User: The target is the calponin-homology domain of Dictyostelium discoideum gelation factor, and the binder is a nanobody.

Target: NSPKAALLEWVRKQVAPYKVVVNNFTDSWCDGRVLSALTDSLKPGVREMSTLTGDAVQDIDRSMDIALEEYEIPKIMDANDMNSLPDELSVITYVSYFRDYAL

Starting design: EVQLVESGGGLVQPGRSLTLSCAASGFTIRFALMGWYRQAPGKQRELVAAIRLERLIYADSVKGRFTISRDNAKNSIYLQMNSLRPEDTALYYCAIIFGVWSVISSGSDGEYWGQGTQVTVSS

Here is the predicted structure of the unmutated complex.
Amino acid sequence: NSPKAALLEWVRKQVAPYKVVVNNFTDSWCDGRVLSALTDSLKPGVREMSTLTGDAVQDIDRSMDIALEEYEIPKIMDANDMNSLPDELSVITYVSYFRDYAL
Amino acid sequence: EVQLVESGGGLVQPGRSLTLSCAASGFTIRFALMGWYRQAPGKQRELVAAIRLERLIYADSVKGRFTISRDNAKNSIYLQMNSLRPEDTALYYCAIIFGVWSVISSGSDGEYWGQGTQVTVSS
Repeated sequence: NSPKAALLEWVRKQVAPYKVVVNNFTDSWCDGRVLSALTDSLKPGVREMSTLTGDAVQDIDRSMDIALEEYEIPKIMDANDMNSLPDELSVITYVSYFRDYAL
Repeated sequence: EVQLVESGGGLVQPGRSLTLSCAASGFTIRFALMGWYRQAPGKQRELVAAIRLERLIYADSVKGRFTISRDNAKNSIYLQMNSLRPEDTALYYCAIIFGVWSVISSGSDGEYWGQGTQVTVSS
């Protein structure tokens, strides 16, 4: 029932239809698939998973741009930082904006 | 390493004012959900005030008397405490709060804490 555990469970539920596994707020986010699925889950069609390039930094940055444009979620961390050993607190902070949008 | 350092506590008479400061290092707090908590002897730690971007919330017991603010340039938050009462006596903590704004009052927990600064309001 911790706030961190509740947030992670919410993310799992949001991305389950996309067949994306998320276990934490660190290395699970490095390849951009969790963020991209989460971004699309809030407004299906805005971040089609078929358009991911496989370049993690590019994919992360595009999803952050979409989240800013569609949900007004600020780009609080650099896509490079999320790709390479992202800081847990930064990821949690960012994801919490997505949760607030959904509520 | 994330660190939060509180300062500004002290012994003051009822009705007086104090300003508490919390300087953060190791993490830029501009977008974070930040809060002040307090813990009186024998009591549970309770949320006093929280801030995220331009959004503020206060415990009912301090509304109208306390003001939370953030200075992004100094990576710090503050608690201006006016019209202090003996029941405000507590160890005051700065925290980064894990959670979302919309549920902060129902179960919010700090995840990173400072060491606290003592405020004592006594005649």

How does this design sit?

Advisor: All structures and binding effects here are a model's predictions, not measurements. Numbering is sequential along each chain, not an antibody scheme.

The binder's Phe27 (CDR1), Ile96, Phe98 and Tyr112 (CDR3) gather around target Leu89. Its Phe31 (CDR1), Arg52 and Leu53 (CDR2) rest against target Tyr97. Target Asp100 forms a salt bridge with binder Arg52 and hydrogen bonds with binder Ser102.

User: What does mutating the binder with p.Gly99Ala/p.Ser108Asp do?

Advisor: Predicted affinity holds level, so the start remains the working design. In CDR3, Gly99 grazes target Ser96, whereas alanine grazes target Pro3. Position 108 has no stable contact either way.

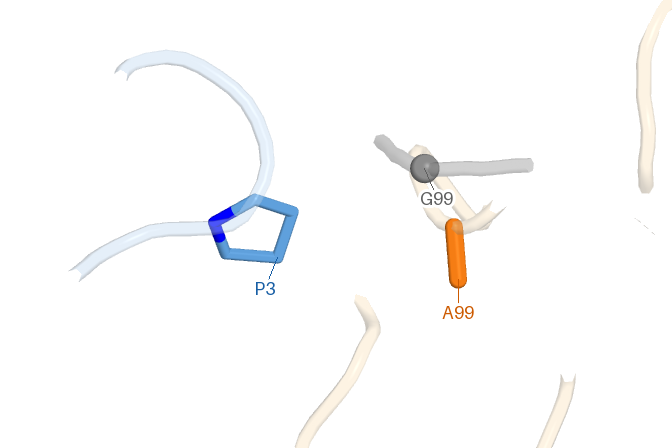
Mutation p.Gly99Ala near target Pro3, with the old side chain gray, the new one orange and target residues blue. These views use one predicted model apiece and draw its polar contacts as dashes; the text goes by what most predictions agree on, which may be fewer bonds.

User: And p.Arg52Gly/p.Leu53Arg?

Advisor: This design is predicted to bind far worse and is dropped. The model cannot place it reliably. Losing the salt bridge to target Asp100 or disturbing the packing against target Tyr97 could be responsible.

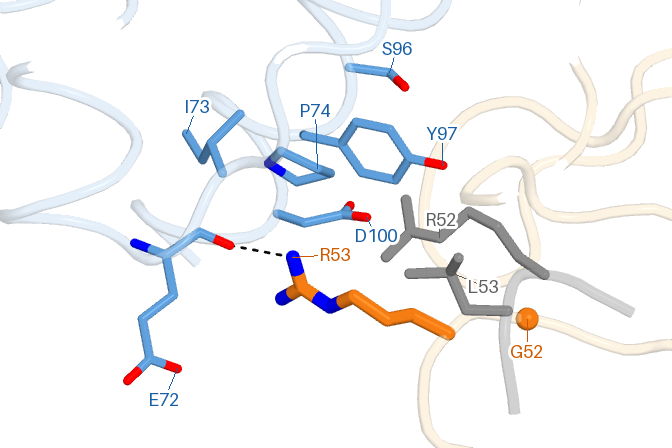
Mutations p.Arg52Gly/p.Leu53Arg, with target residues including Pro74, Tyr97 and Asp100.

User: What about p.Ser108Asp alone?

Advisor: It is predicted to be harmless, but is not kept. Serine has no lasting contact, and aspartate only brushes target Pro3.

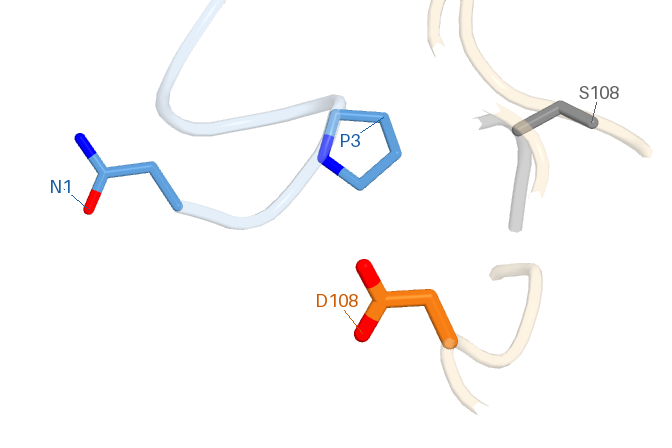
Mutation p.Ser108Asp near target Asn1 and Pro3, with the old binder overlaid on the new pose.

User: And p.Leu56Thr/p.Ser108Asp?

Advisor: Predicted binding is about the same, and the working design stays. Neither position 56, in CDR2, nor 108 engages the target steadily before or after.

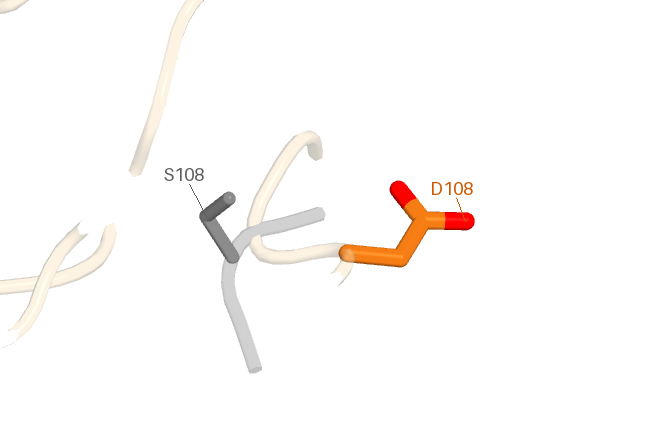
Mutation p.Ser108Asp, with no target residue close enough to draw.

User: How about p.Val103Asn/p.Ser108Asp?

Advisor: By the model, this design is about as likely to bind, so it is set aside. Neither valine nor asparagine at CDR3 position 103 finds a steady partner, and Asp108 merely skims target Pro3.

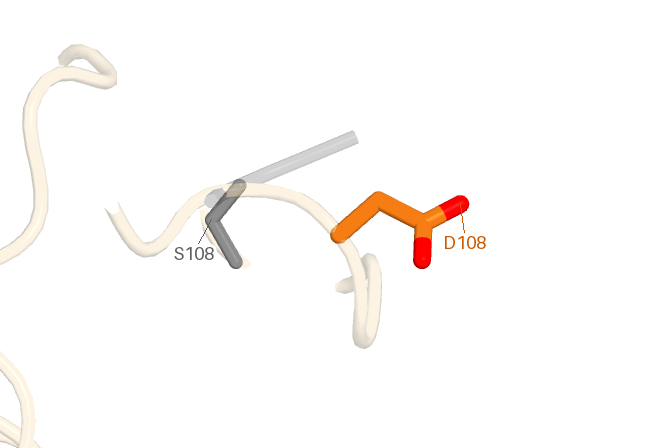
Mutation p.Ser108Asp, with no target residue within drawing range.

User: What does p.Phe98Ile/p.Gly99Ala do?

Advisor: The pair is predicted to improve binding and enters the working design. Ile98 keeps phenylalanine's contacts with target Pro3, Lys4 and Ile92, though here not Leu89, while position 99 trades a faint touch on target Ser96 for one on Pro3. A smaller, branched hydrophobe may fit better between these helices, but this design does not separate the mutations.

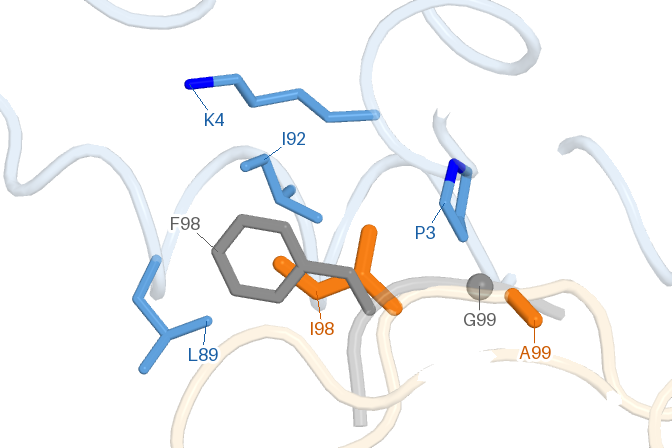
Mutations p.Phe98Ile/p.Gly99Ala, with target Pro3, Lys4, Leu89 and Ile92.

User: And p.Trp101Tyr?

Advisor: Predicted affinity hardly moves, so tryptophan stays. At this CDR3 position, tyrosine lies more fully against target Asp100 than tryptophan does, without evident benefit.

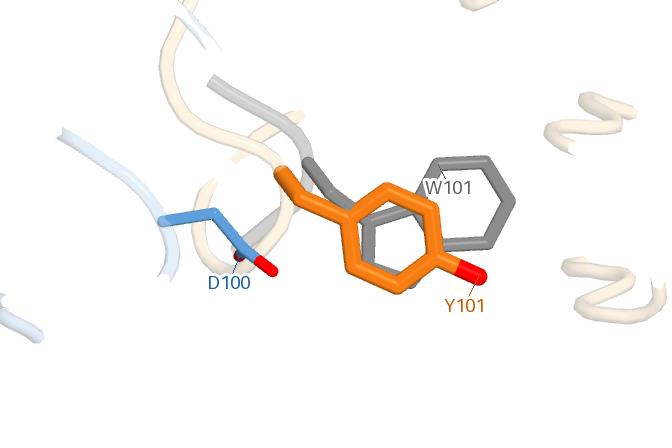
Mutation p.Trp101Tyr beside target Asp100.

User: What about p.Ile57Lys/p.Val103Arg?

Advisor: Predicted affinity rises, and both mutations are carried forward. Position 57, in CDR2, has no stable contact either way. Unlike valine, Arg103 reaches target Leu103, but it also approaches the like charge of target Arg99. The contacts therefore do not clearly explain the gain.

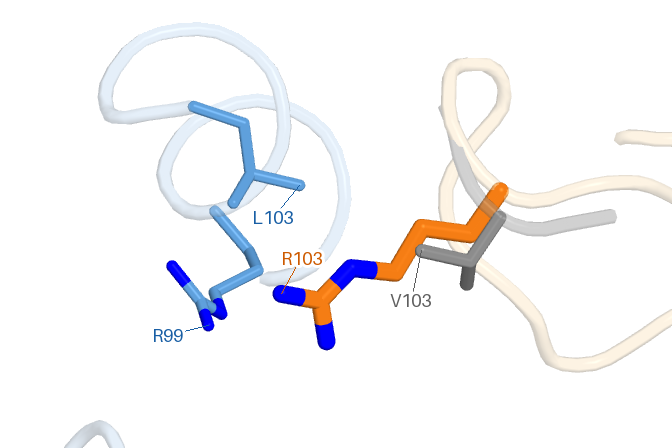
Mutation p.Val103Arg, with target Arg99 and Leu103.

User: And p.Leu53Ile/p.Val100Thr?

Advisor: These are predicted to impair binding and are not kept. Position 53 still meets target Tyr97. In CDR3, Val100 lies against target Ser96, Arg99, Asp100 and Leu103; threonine loses Ser96. A salt bridge from binder Arg55 to target Asp100 also disappears. A polar group may suit binder position 100 poorly, though either mutation could be responsible.

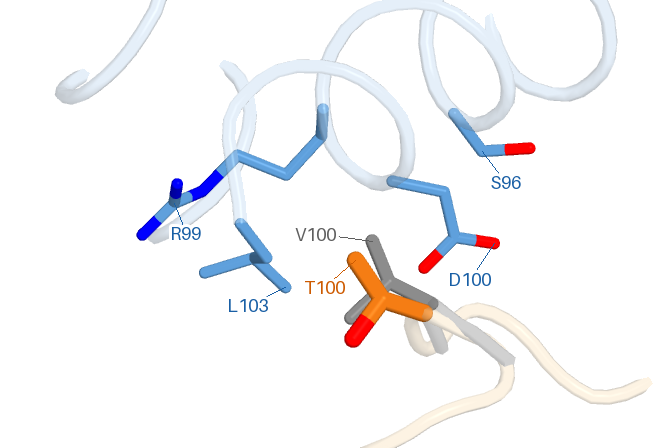
Mutation p.Val100Thr, with target Ser96, Arg99, Asp100 and Leu103.

User: What happens with p.Lys57Ile/p.Ile98Phe?

Advisor: The design is predicted to bind worse, so Lys57 and Ile98 stay. Position 57 still lacks a partner. Phe98 keeps target Leu89 and Ile92 but exchanges Pro3 for Lys4, perhaps because its ring sits differently.

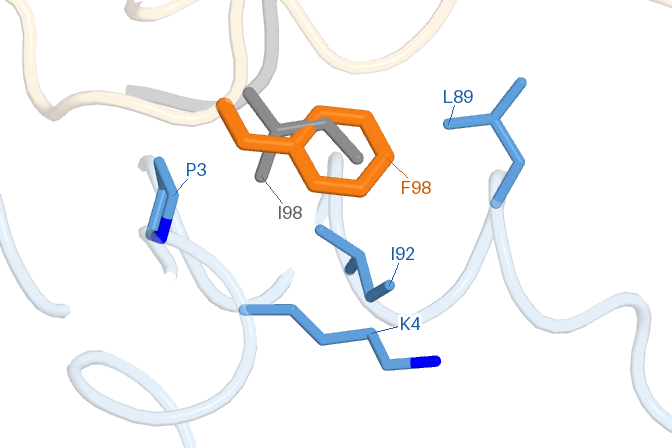
Mutation p.Ile98Phe, with target Pro3, Lys4, Leu89 and Ile92.

User: And p.Phe31Leu/p.Leu53Ile?

Advisor: Predicted affinity falls sharply, and the pair is dropped. Leu31 retains target Ile76 and the backbone hydrogen bond to target Tyr97, but loses the ring's packing against Pro74 and Tyr97. Ile53 keeps leucine's contact, so suspicion falls on position 31, without proof.

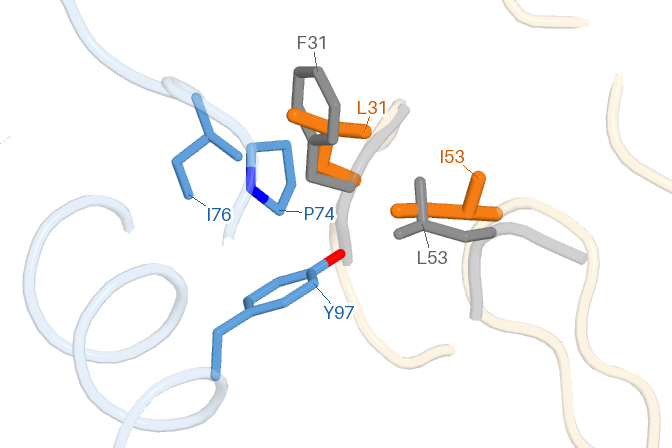
Mutations p.Phe31Leu/p.Leu53Ile, with target Pro74, Ile76 and Tyr97.

User: What about p.Phe31Tyr?

Advisor: It is predicted to be harmless, though phenylalanine stays. Tyrosine gives up packing against target Tyr97 but preserves the backbone hydrogen bond and the contacts with target Pro74 and Ile76. Aromatic rings often stack well on proline, which may be what matters here.

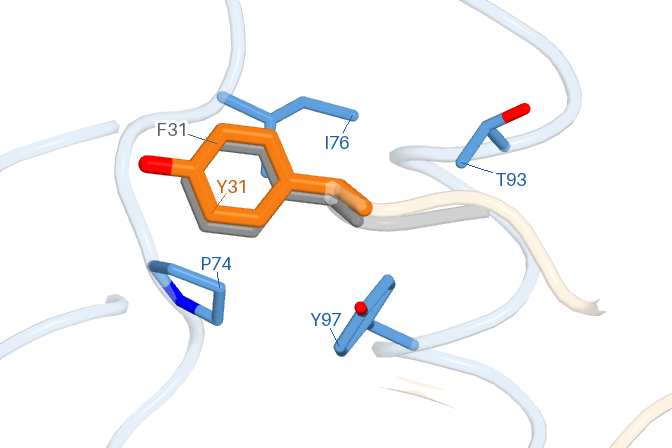
Mutation p.Phe31Tyr, with target Pro74, Ile76, Thr93 and Tyr97.

User: And p.Ile98Phe/p.Ser108Asp?

Advisor: This design is less likely to bind, by the model, and is set aside. Phe98 adds target Lys4 to isoleucine's contacts with Pro3, Leu89 and Ile92, while position 108 stays unengaged. Those contacts do not explain the decline.

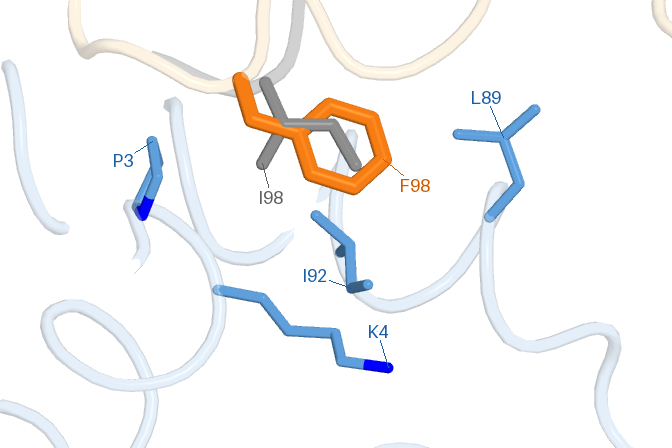
Mutation p.Ile98Phe among target Pro3, Lys4, Leu89 and Ile92.

User: How about p.Phe27Glu/p.Tyr112Leu?

Advisor: The pair is predicted to be very harmful and is discarded. Both original rings cover target Leu89, and Phe27 also meets target Ser90. Leu112 finds no steady partner, while Glu27 puts a negative charge near target Asp87, which probably repels it. The binder shifts, and its Arg55 and Ser102 lose their bonds to target Asp100.

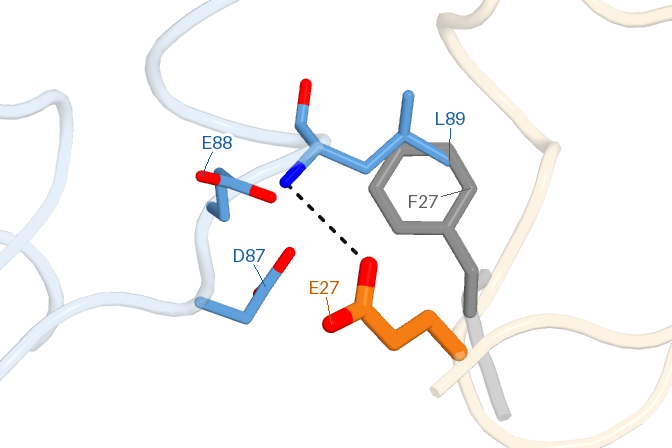
Mutation p.Phe27Glu near target Asp87, Glu88 and Leu89, with the old binder overlaid on the new pose.

User: What does p.Ile98Phe do alone?

Advisor: It is predicted to impair binding, so isoleucine remains. The ring again adds target Lys4 without losing a neighbor. This isolates the preference for Ile98 and suggests that fit matters more than touching extra residues.

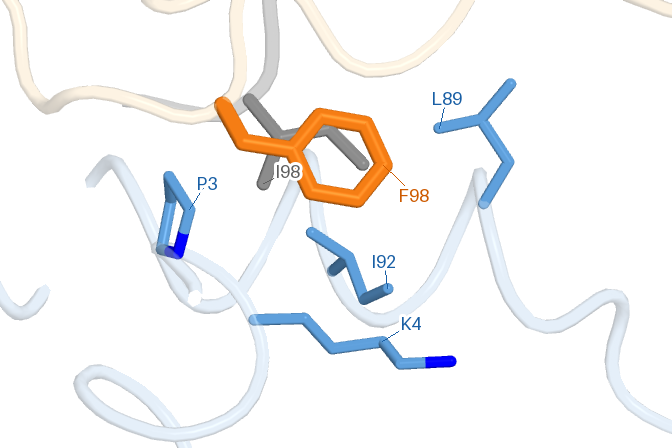
Mutation p.Ile98Phe beside target Pro3, Lys4, Leu89 and Ile92.

User: And p.Arg52Gln/p.Val100Thr?

Advisor: By the model, this design is far less likely to bind, and it is dropped. Gln52 still rests on target Tyr97 but, being neutral, cannot form the salt bridge to target Asp100. Thr100 loses target Ser96 and Arg99, and binder Ser102 loses its hydrogen bonds. New contacts, from binder Val2 to target Leu89 and binder Ile98 to target Leu7, apparently do not compensate.

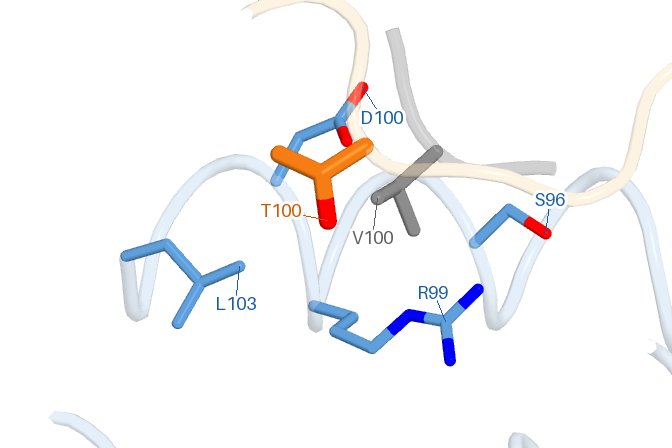
Mutation p.Val100Thr among target Ser96, Arg99, Asp100 and Leu103.

User: What about p.Phe31Val?

Advisor: Predicted affinity falls steeply, so phenylalanine stays. Valine reaches only target Ile76, giving up Pro74 and both the packing and the backbone hydrogen bond with Tyr97. With the leucine and tyrosine designs, this suggests that the position needs an aromatic ring.

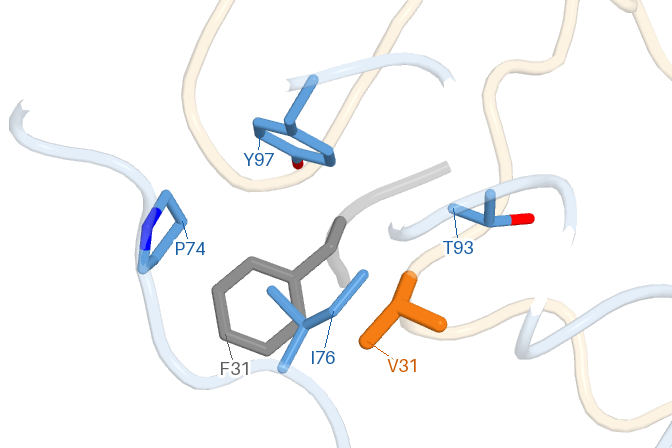
Mutation p.Phe31Val, with target Pro74, Ile76, Thr93 and Tyr97.

User: And p.Arg52Tyr?

Advisor: It is predicted to bind worse and is not kept. Tyrosine preserves the packing against target Tyr97 but not the salt bridge to target Asp100. Elsewhere, binder Val2 and Ile98 gain contacts, while binder Phe27, Val100 and Ser102 lose some. Every design that replaces Arg52 declines, so its positive charge probably matters.

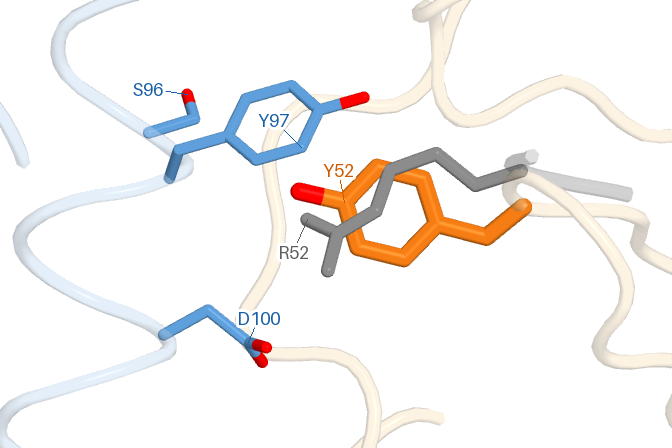
Mutation p.Arg52Tyr, with target Ser96, Tyr97 and Asp100.

User: What does p.Ser102Asp do?

Advisor: It is predicted to be helpful and joins the working design. Serine's hydrogen bonds from CDR3 to target Asp100 disappear, and aspartate has no lasting contact of its own. However, binder Val2, in the framework, now meets target Leu89, binder Ile98 gains target Lys4 and Leu7, and binder Arg103 no longer sits near target Arg99. The benefit seems indirect, perhaps through a rearranged loop.

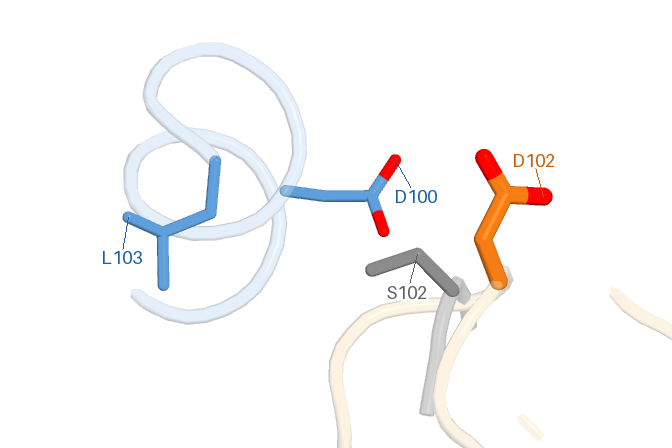
Mutation p.Ser102Asp, with target Asp100 and Leu103.

User: Which design is best overall?

Advisor: The one carrying p.Ile57Lys/p.Phe98Ile/p.Gly99Ala/p.Ser102Asp/p.Val103Arg. It is predicted to bind far better than the start, and the model is confident in its interface.

Final design: EVQLVESGGGLVQPGRSLTLSCAASGFTIRFALMGWYRQAPGKQRELVAAIRLERLKYADSVKGRFTISRDNAKNSIYLQMNSLRPEDTALYYCAIIIAVWDRISSGSDGEYWGQGTQVTVSS

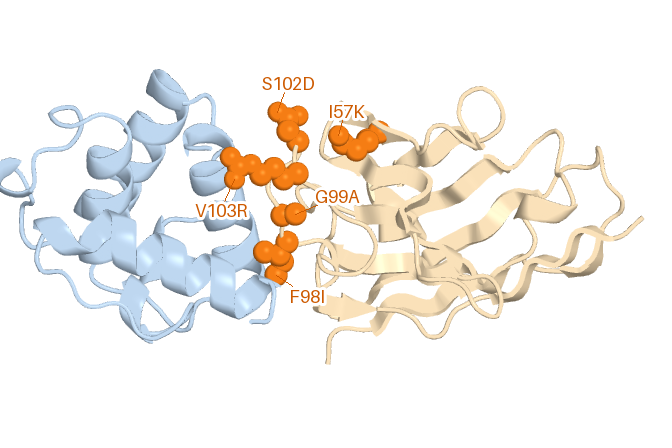
The whole final complex, with the target pale blue, the binder pale orange and side chains that differ from the start as orange spheres.

User: What does this target want from a binder?

Advisor: The predictions favor hydrophobic cover for target Leu89, supplied by binder Val2, Phe27, Ile96 and Tyr112. They prefer isoleucine to phenylalanine at binder position 98, against target Pro3, Lys4, Leu7 and Ile92. They also favor an aromatic ring at binder position 31, over target Pro74 and Ile76, and arginine at 52, which joins binder Leu53 on target Tyr97 and binder Arg55 in pairing with target Asp100. Valine looks safer than threonine at binder position 100, though that mutation never appears alone. Binder Asp102 is predicted to help, as are Lys57 and Arg103 taken together, while the mutations at binder positions 56, 101 and 108 make little difference.

The predictions argue against aliphatic side chains at binder position 31, removing the charge at 52, and stripping both rings from 27 and 112 while placing an acid near target Asp87.